Antibody variants against a Rhizobiaceae cold shock protein

The target is a CspA family cold shock protein from Rhizobiaceae: MPTGKVKWFSVSKGYGFIKPDDGSPDIFLHLSKVQEAKLPTLEAGTTLQYSIGSRNGKAFAEGLSIVAKPATSDRSGSDFETEFEKEWGLRRR

The starting Fv, with heavy (HC) and light (LC) chains each numbered sequentially: VH: QITLKESGPTLVKPTQTLTLTCTFSGFSPNLKLVLDSWIRQPPGKALEWLALILDSDHKINNPSLKSRLTVTKDTSKNQVVLTMTNMDPVDTATYYCAREAFFSPDVYWGQGTLVTVSS VL: DIQMTQSPSSLSTSVGDRVTITCRASQGLPVLAAWYQQKPGKAPKLLIYETSKLQSGVASRFSGSGSGTDFTFTISSLQPEDVATYFCQQNYYFPYTFGQGTKLEIK

Folding the sequences together gives this model.
Amino acid sequence: MPTGKVKWFSVSKGYGFIKPDDGSPDIFLHLSKVQEAKLPTLEAGTTLQYSIGSRNGKAFAEGLSIVAKPATSDRSGSDFETEFEKEWGLRRR
Amino acid sequence: QITLKESGPTLVKPTQTLTLTCTFSGFSPNLKLVLDSWIRQPPGKALEWLALILDSDHKINNPSLKSRLTVTKDTSKNQVVLTMTNMDPVDTATYYCAREAFFSPDVYWGQGTLVTVSS
Amino acid sequence: DIQMTQSPSSLSTSVGDRVTITCRASQGLPVLAAWYQQKPGKAPKLLIYETSKLQSGVASRFSGSGSGTDFTFTISSLQPEDVATYFCQQNYYFPYTFGQGTKLEIK
Repeated sequence: MPTGKVKWFSVSKGYGFIKPDDGSPDIFLHLSKVQEAKLPTLEAGTTLQYSIGSRNGKAFAEGLSIVAKPATSDRSGSDFETEFEKEWGLRRR
Repeated sequence: QITLKESGPTLVKPTQTLTLTCTFSGFSPNLKLVLDSWIRQPPGKALEWLALILDSDHKINNPSLKSRLTVTKDTSKNQVVLTMTNMDPVDTATYYCAREAFFSPDVYWGQGTLVTVSS
Repeated sequence: DIQMTQSPSSLSTSVGDRVTITCRASQGLPVLAAWYQQKPGKAPKLLIYETSKLQSGVASRFSGSGSGTDFTFTISSLQPEDVATYFCQQNYYFPYTFGQGTKLEIK
């Protein structure tokens, strides 16, 4: 099954993109597929395993599972969540 | 009914930068997850998809054109702009813009503009 | 890149005849995104989407079928207004690619 990293994901827009690990072009990621997989909000850099679905001939990621969270240096994952909450005044969901 | 119109120069010299503007009017409010594309057609040849841009400003370019392409979108002016650097006579083509929703069959094309690249 | 190869390149036939155009993809597709009609000096017009679905406002004499790498476009009874170039498109793999076209004429 293909894997890739979340390039960006916007709950307000209802979609985002995955950068495939094999270097192929970005693949579309819709909020409905995140919800079907019962996943939390997806952070940039999260590694997903997925299959490729089709609608109107266009490819999109489906059957999602988290393989890895963003790379963690001593402060990367935890610092990101804390910095995000402080800067935006929001709690990550 | 959406109307799309391409505008810009019709004659460009080799090495120059082409800038084309697609202007949208007469919107359909039911389009969701809109993407806008640039497509070209050399005389007597197949259409070639160049790039797309979404309202999120996410862009995907045809890799065969590498970094020659820049696409931008200005929703306040209802415009999408294509910039293509280092033009060559092989880039002579009719250039189209098109709008579609990502998961809908609806697709709307401009009438096209012929761009000739010659010295 | 996915090549879309059409056959024939041109076709001359009579009003009322059945027309068949084929499109072969260099890799399997879950559906063929589109069949387009293009008249000289005009933008393409979408006729068929998702292999076999007729676009709204398109005459029922147009149809599509196929799967995998092999797709077929059919005009059941050619009309004078159907003189045009026809081509297929895939939009599953980036970059999106088009067939080279089939020029249809009436003899």

All structures and binding outcomes here are computed from modelled interfaces, not measured.

1. The first variant is HC H58W + LC Y49Q. HC H58, in CDR-H2, lies against target K7, W8, F17 and D26 and hydrogen-bonds to W8 and D26; framework residue LC Y49 only grazes target N56. The variant is predicted to bind far worse than the starting design, which remains the baseline. No reliable pose emerges. Losing the histidine's bonds is a plausible cause, but neither mutation is isolated.

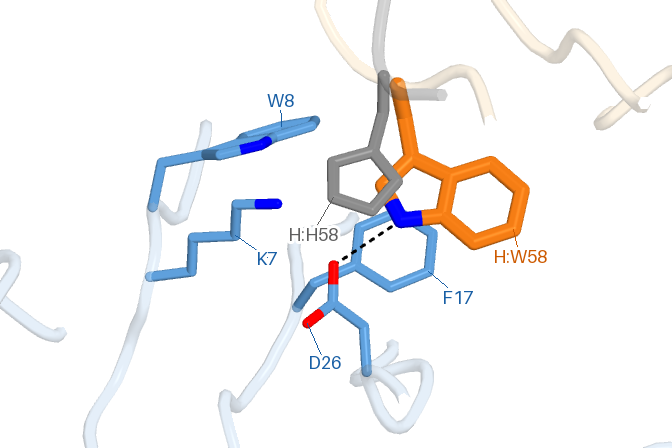
HC H58W beside target K7, W8, F17 and D26, with the old side chain gray, the new one orange and target residues blue. Throughout, dashed lines are the polar contacts of just the one model drawn; some don't hold up in repeat predictions, and the text doesn't count them.

2. HC F103N + LC N91Y alters both CDR3 loops. HC F103 contacts target F28, H30, R55 and F60 and makes a backbone hydrogen bond to N56. LC N91 touches target G57 and K58, bonding to the latter's backbone. The pair ranks far lower than the baseline and cannot be placed confidently. Lost aromatic packing, crowding by the tyrosine, or both may be responsible.

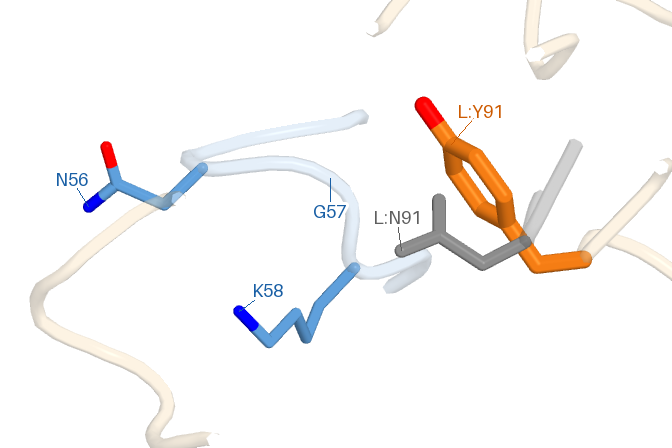
LC N91Y with target N56, G57 and K58.

3. HC H58D + HC S104D replaces the histidine bonded to target W8 and D26, along with a CDR-H3 serine that scarcely reaches target N56. Predicted affinity is lower. The binding geometry is uncertain, although an aspartate at HC 58 could be repelled by target D26.

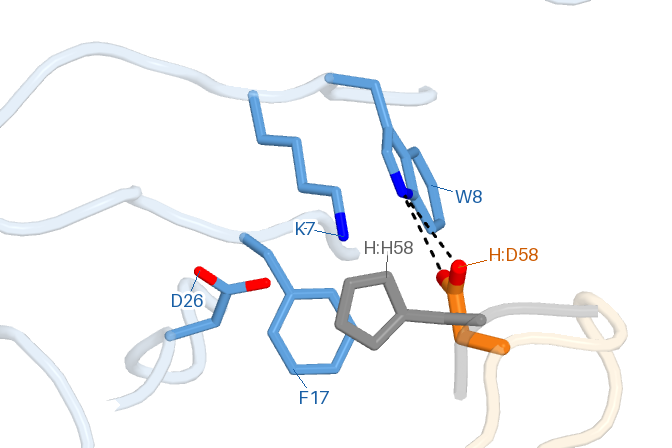
HC H58D with target K7, W8, F17 and D26.

4. HC L33G + HC H58S shortens two side chains: the same histidine, and a CDR-H1 leucine that rests on target Y15 and F28. This variant comes out far behind in the prediction, with no dependable pose. Both mutations probably remove cover from the target's exposed aromatic rings, though their effects cannot be separated.

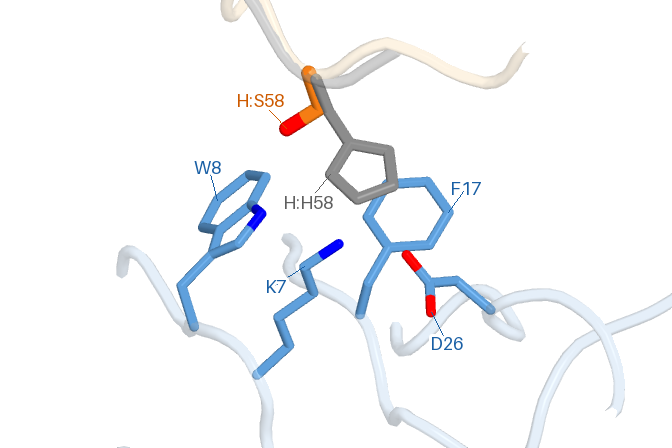
HC H58S, laid onto the baseline pose, with target K7, W8, F17 and D26.

5. HC S104N changes only the serine at the fringe of target N56. It outperforms the baseline in silico and is carried forward. HC N104 makes a backbone hydrogen bond to target N56; elsewhere, LC Y96 gains contact with target K58 and HC F103 loses target H30. Because the new bond involves backbone, the benefit may come from how the loop sits more than from the side-chain amide.

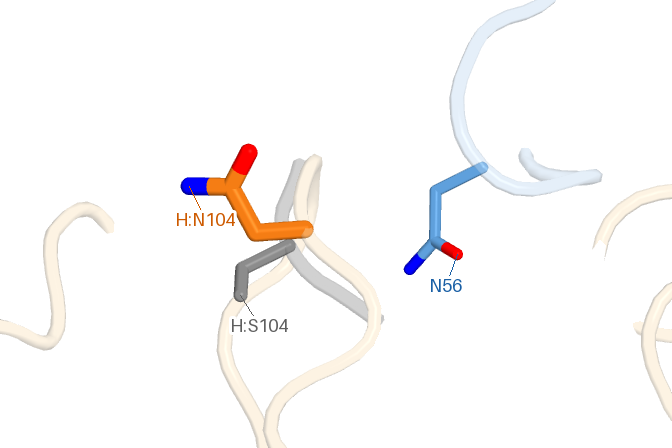
HC S104N with target N56.

6. HC L54F replaces a CDR-H2 leucine lying against target Y15 and F17. Predicted affinity is far higher, and this variant becomes the baseline. The phenylalanine keeps both contacts and also reaches target F28. HC D55 gains a hydrogen bond to target Y15, while LC N91 loses target G57. A broad, flat ring probably covers the three aromatic side chains on the target's strands more completely than leucine can.

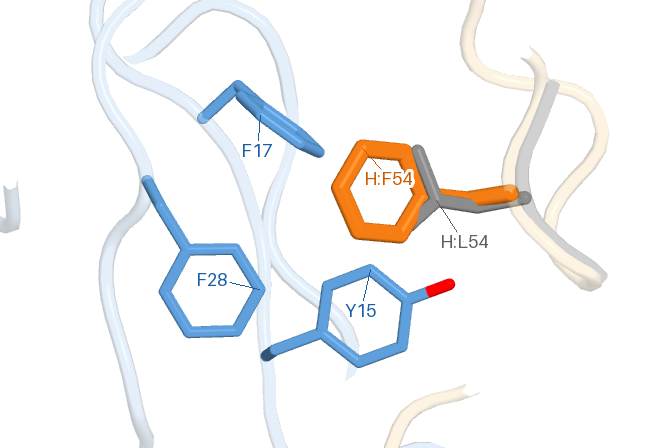
HC L54F with target Y15, F17 and F28.

7. LC Y92F removes the hydroxyl from a CDR-L3 tyrosine that contacts target I52, S54 and A59 and bonds backbone to backbone with G57. It ranks about level with the baseline and is not kept. Phenylalanine preserves all these interactions, suggesting that the ring and main chain do the work.

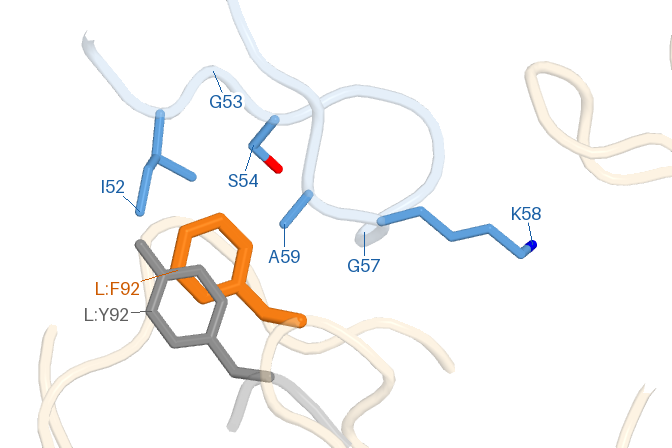
LC Y92F with target I52, G53, S54, G57, K58 and A59.

8. HC L33W enlarges a leucine that, in the current baseline, touches target Y15, F28 and H30. The variant underperforms in silico. Tryptophan retains target Y15 and H30 but loses F28, while LC N91 regains target G57. The indole may be too bulky to settle where leucine does; a larger side chain need not reach more partners.

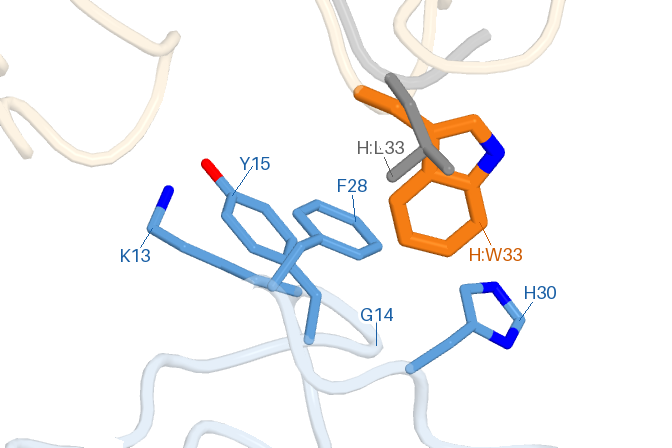
HC L33W with target K13, G14, Y15, F28 and H30.

9. HC N104F exchanges the asparagine that makes a backbone hydrogen bond to target N56. Predicted affinity is essentially unchanged, so asparagine stays. Phenylalanine keeps the bond and adds contact with target R55, to no evident benefit. That such different side chains perform alike supports the idea that the shared backbone bond is what matters.

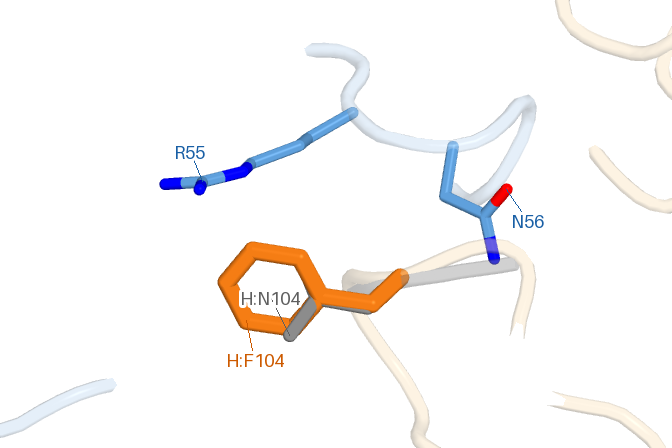
HC N104F with target R55 and N56.

10. HC F102L + LC E50D shortens residues in CDR-H3 and CDR-L2. HC F102 lies against target F28 and K58, with backbone hydrogen bonds to N56 and K58. LC E50 touches target N56 and bonds to its backbone. The variant is predicted to bind far worse, and its pose is unresolved. Either shorter side chain might fail to reach its partners.

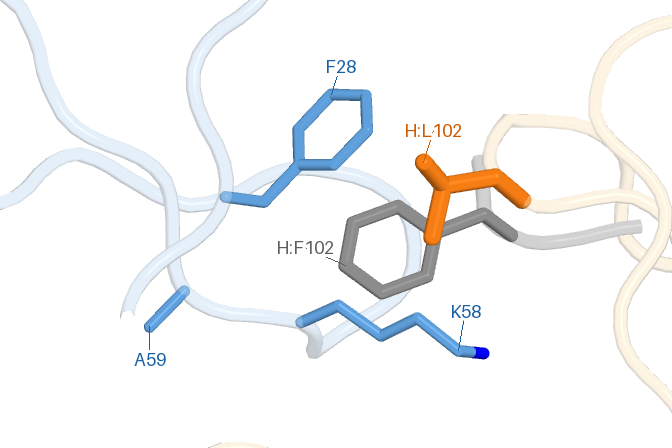
HC F102L with target F28, K58 and A59.

11. HC F102I changes only that phenylalanine, the partner of target F28, N56 and K58. It ranks far below the baseline. Isoleucine keeps just target F28, without the backbone bonds. The losses also spread: HC L33 parts from target F28, HC F103 from target F60, and LC N91 from target K58. A side chain branched close to the backbone probably disturbs the loop as well as removing the ring's flat surface.

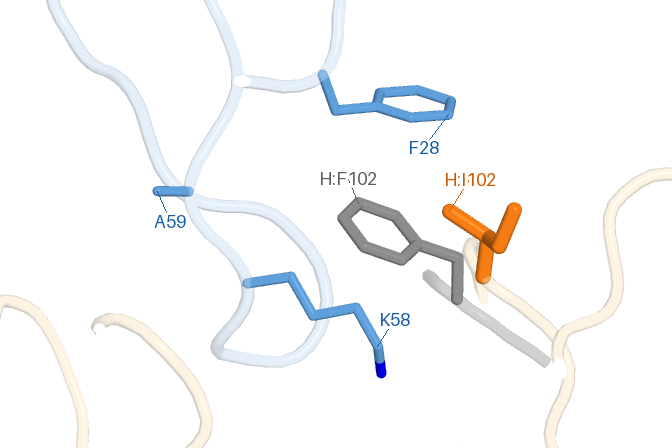
HC F102I with target F28, K58 and A59.

12. LC P30F replaces a CDR-L1 proline resting on target S54. Predicted affinity is much lower. Phenylalanine still touches that serine, so the local contacts do not explain the result. Farther away, HC F102 loses its backbone bonds to target N56 and K58, and HC H58 loses packing against target D26. New contacts from HC E100 and A101 to target K58, and from HC F102 to target F60, apparently do not compensate. The compact, rigid proline may help set the Fv's orientation.

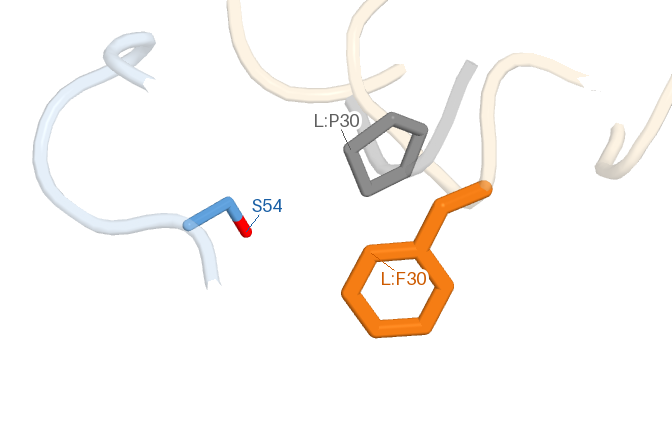
LC P30F with target S54.

13. HC F102Y adds a hydroxyl to the ring lying against target F28 and K58. The variant comes out about even in the prediction, and the baseline stands. Tyrosine keeps both contacts and the backbone bond to target K58, and bonds to the backbone of target A59. The backbone link to target N56 passes from HC 102 and 104 to HC F103. Set beside isoleucine, this suggests that the position needs an aromatic ring, with the hydroxyl optional.

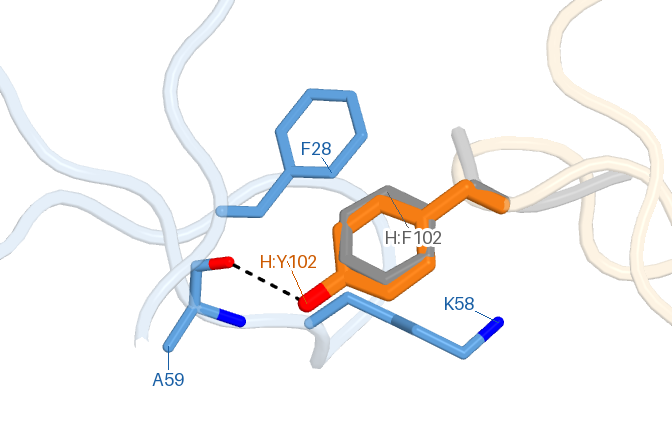
HC F102Y with target F28, K58 and A59.

14. HC H58W + LC N91R replaces the histidine bonded to target W8 and D26 and the asparagine touching target K58. The pair underperforms by a wide margin in silico and yields no trustworthy pose. Tryptophan may overfill the histidine's site, and arginine would bring positive charge close to the target lysine.

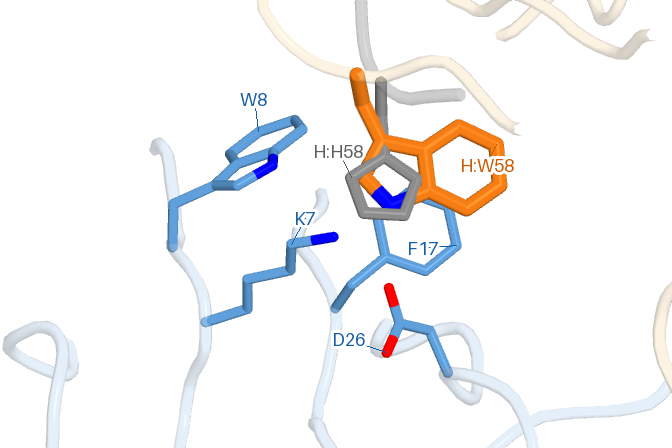
HC H58W with target K7, W8, F17 and D26.

15. HC L33D puts a charged side chain in place of the leucine contacting target Y15, F28 and H30. It is predicted to bind about as well as the baseline, which keeps leucine. Aspartate retains target F28 and hydrogen-bonds to H30 but gives up Y15, and HC S56 loses target K13. The new polar bond plausibly offsets the lost packing.

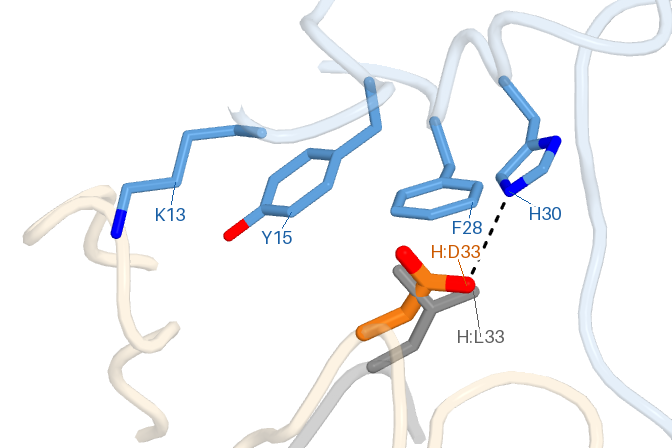
HC L33D with target K13, Y15, F28 and H30.

16. HC H58W + HC F102Y alters the histidine beside target K7, W8, F17 and D26 and the phenylalanine on target F28 and K58. The combination ranks far lower, and no pose can be assigned with confidence. Since HC F102Y alone is neutral on this baseline, HC H58W is the likely cause. Its larger ring probably cannot reproduce histidine's paired hydrogen bonds.

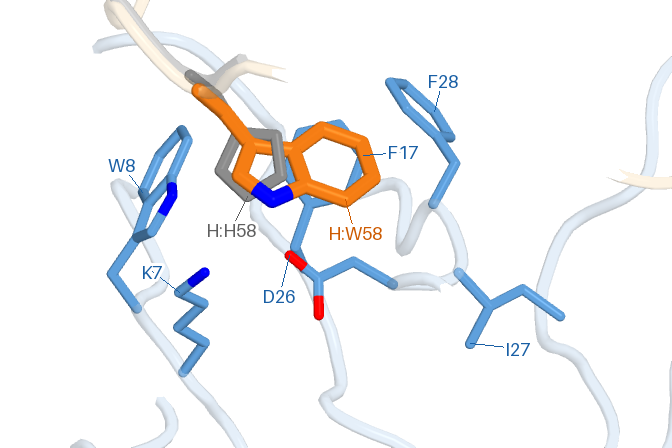
HC H58W, laid onto the baseline pose, with target K7, W8, F17, D26, I27 and F28.

17. LC F94Y + LC Y96W exchanges two CDR-L3 aromatics, which touch target P25 and K58 respectively. The variant comes out ahead in the prediction and becomes the baseline. Each new ring keeps its predecessor's partner, and LC N91 regains target G57. Tryptophan may offer the lysine a broader aromatic face, but the contacts change little, and neither mutation can be credited alone.

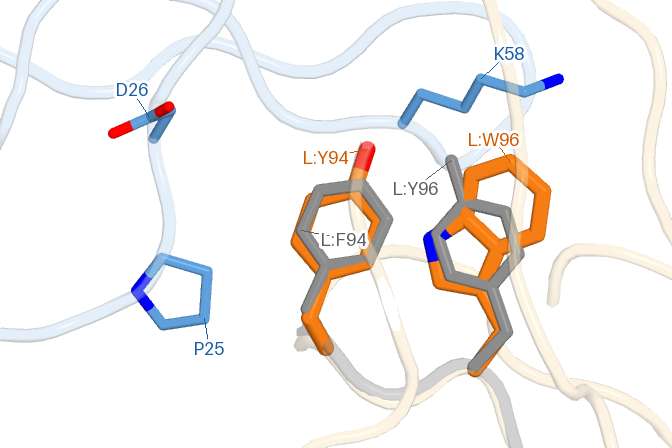
LC F94Y + LC Y96W with target P25, D26 and K58.

The best design overall carries HC L54F + HC S104N + LC F94Y + LC Y96W. It is predicted to bind far better than the start, and its interface is modelled with confidence.

Its sequence is: VH: QITLKESGPTLVKPTQTLTLTCTFSGFSPNLKLVLDSWIRQPPGKALEWLALIFDSDHKINNPSLKSRLTVTKDTSKNQVVLTMTNMDPVDTATYYCAREAFFNPDVYWGQGTLVTVSS VL: DIQMTQSPSSLSTSVGDRVTITCRASQGLPVLAAWYQQKPGKAPKLLIYETSKLQSGVASRFSGSGSGTDFTFTISSLQPEDVATYFCQQNYYYPWTFGQGTKLEIK

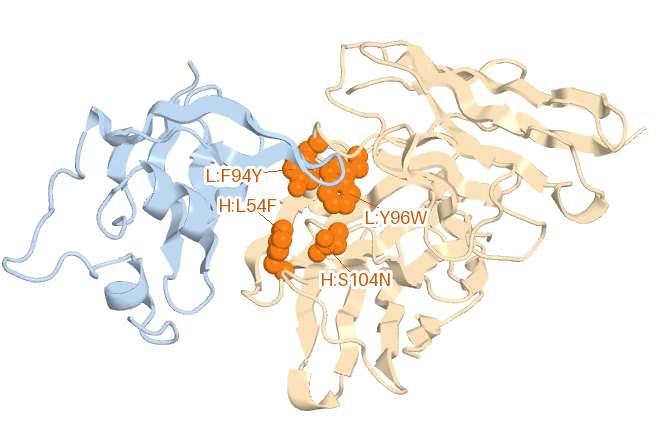
The final complex, with the target pale blue, the binder pale orange and side chains that differ from the start as orange spheres.

Against this target, the predictions favor a binder that engages two neighbouring regions. One is the aromatic face formed by target W8, Y15, F17 and F28. Phenylalanine at HC 54 spans the last three and gives the largest predicted gain. Histidine at HC 58 combines packing with hydrogen bonds to target W8 and D26, while HC D55 and S56 bond to target Y15. HC 33 accepts either leucine or aspartate, both medium-sized residues that keep contact with target F28.

The other region is the target's turn and flanking strands from S54 to F60, held by backbone hydrogen bonds and packing around K58. Here the predictions favor phenylalanine or tyrosine at HC 102, asparagine or phenylalanine at HC 104, tyrosine or phenylalanine at LC 92, proline at LC 30, and LC Y94 together with LC W96. The best design also retains the salt bridge from HC E100 to target K58, which no variant tests directly.

The predictions argue against isoleucine at HC 102 and against bulky rings at HC 33 and LC 30. Every variant replacing HC H58 ranks lower, although each carries a second mutation. HC F103, LC E50 and LC N91 are likewise changed only in pairs that rank far lower, so keeping them is the cautious choice.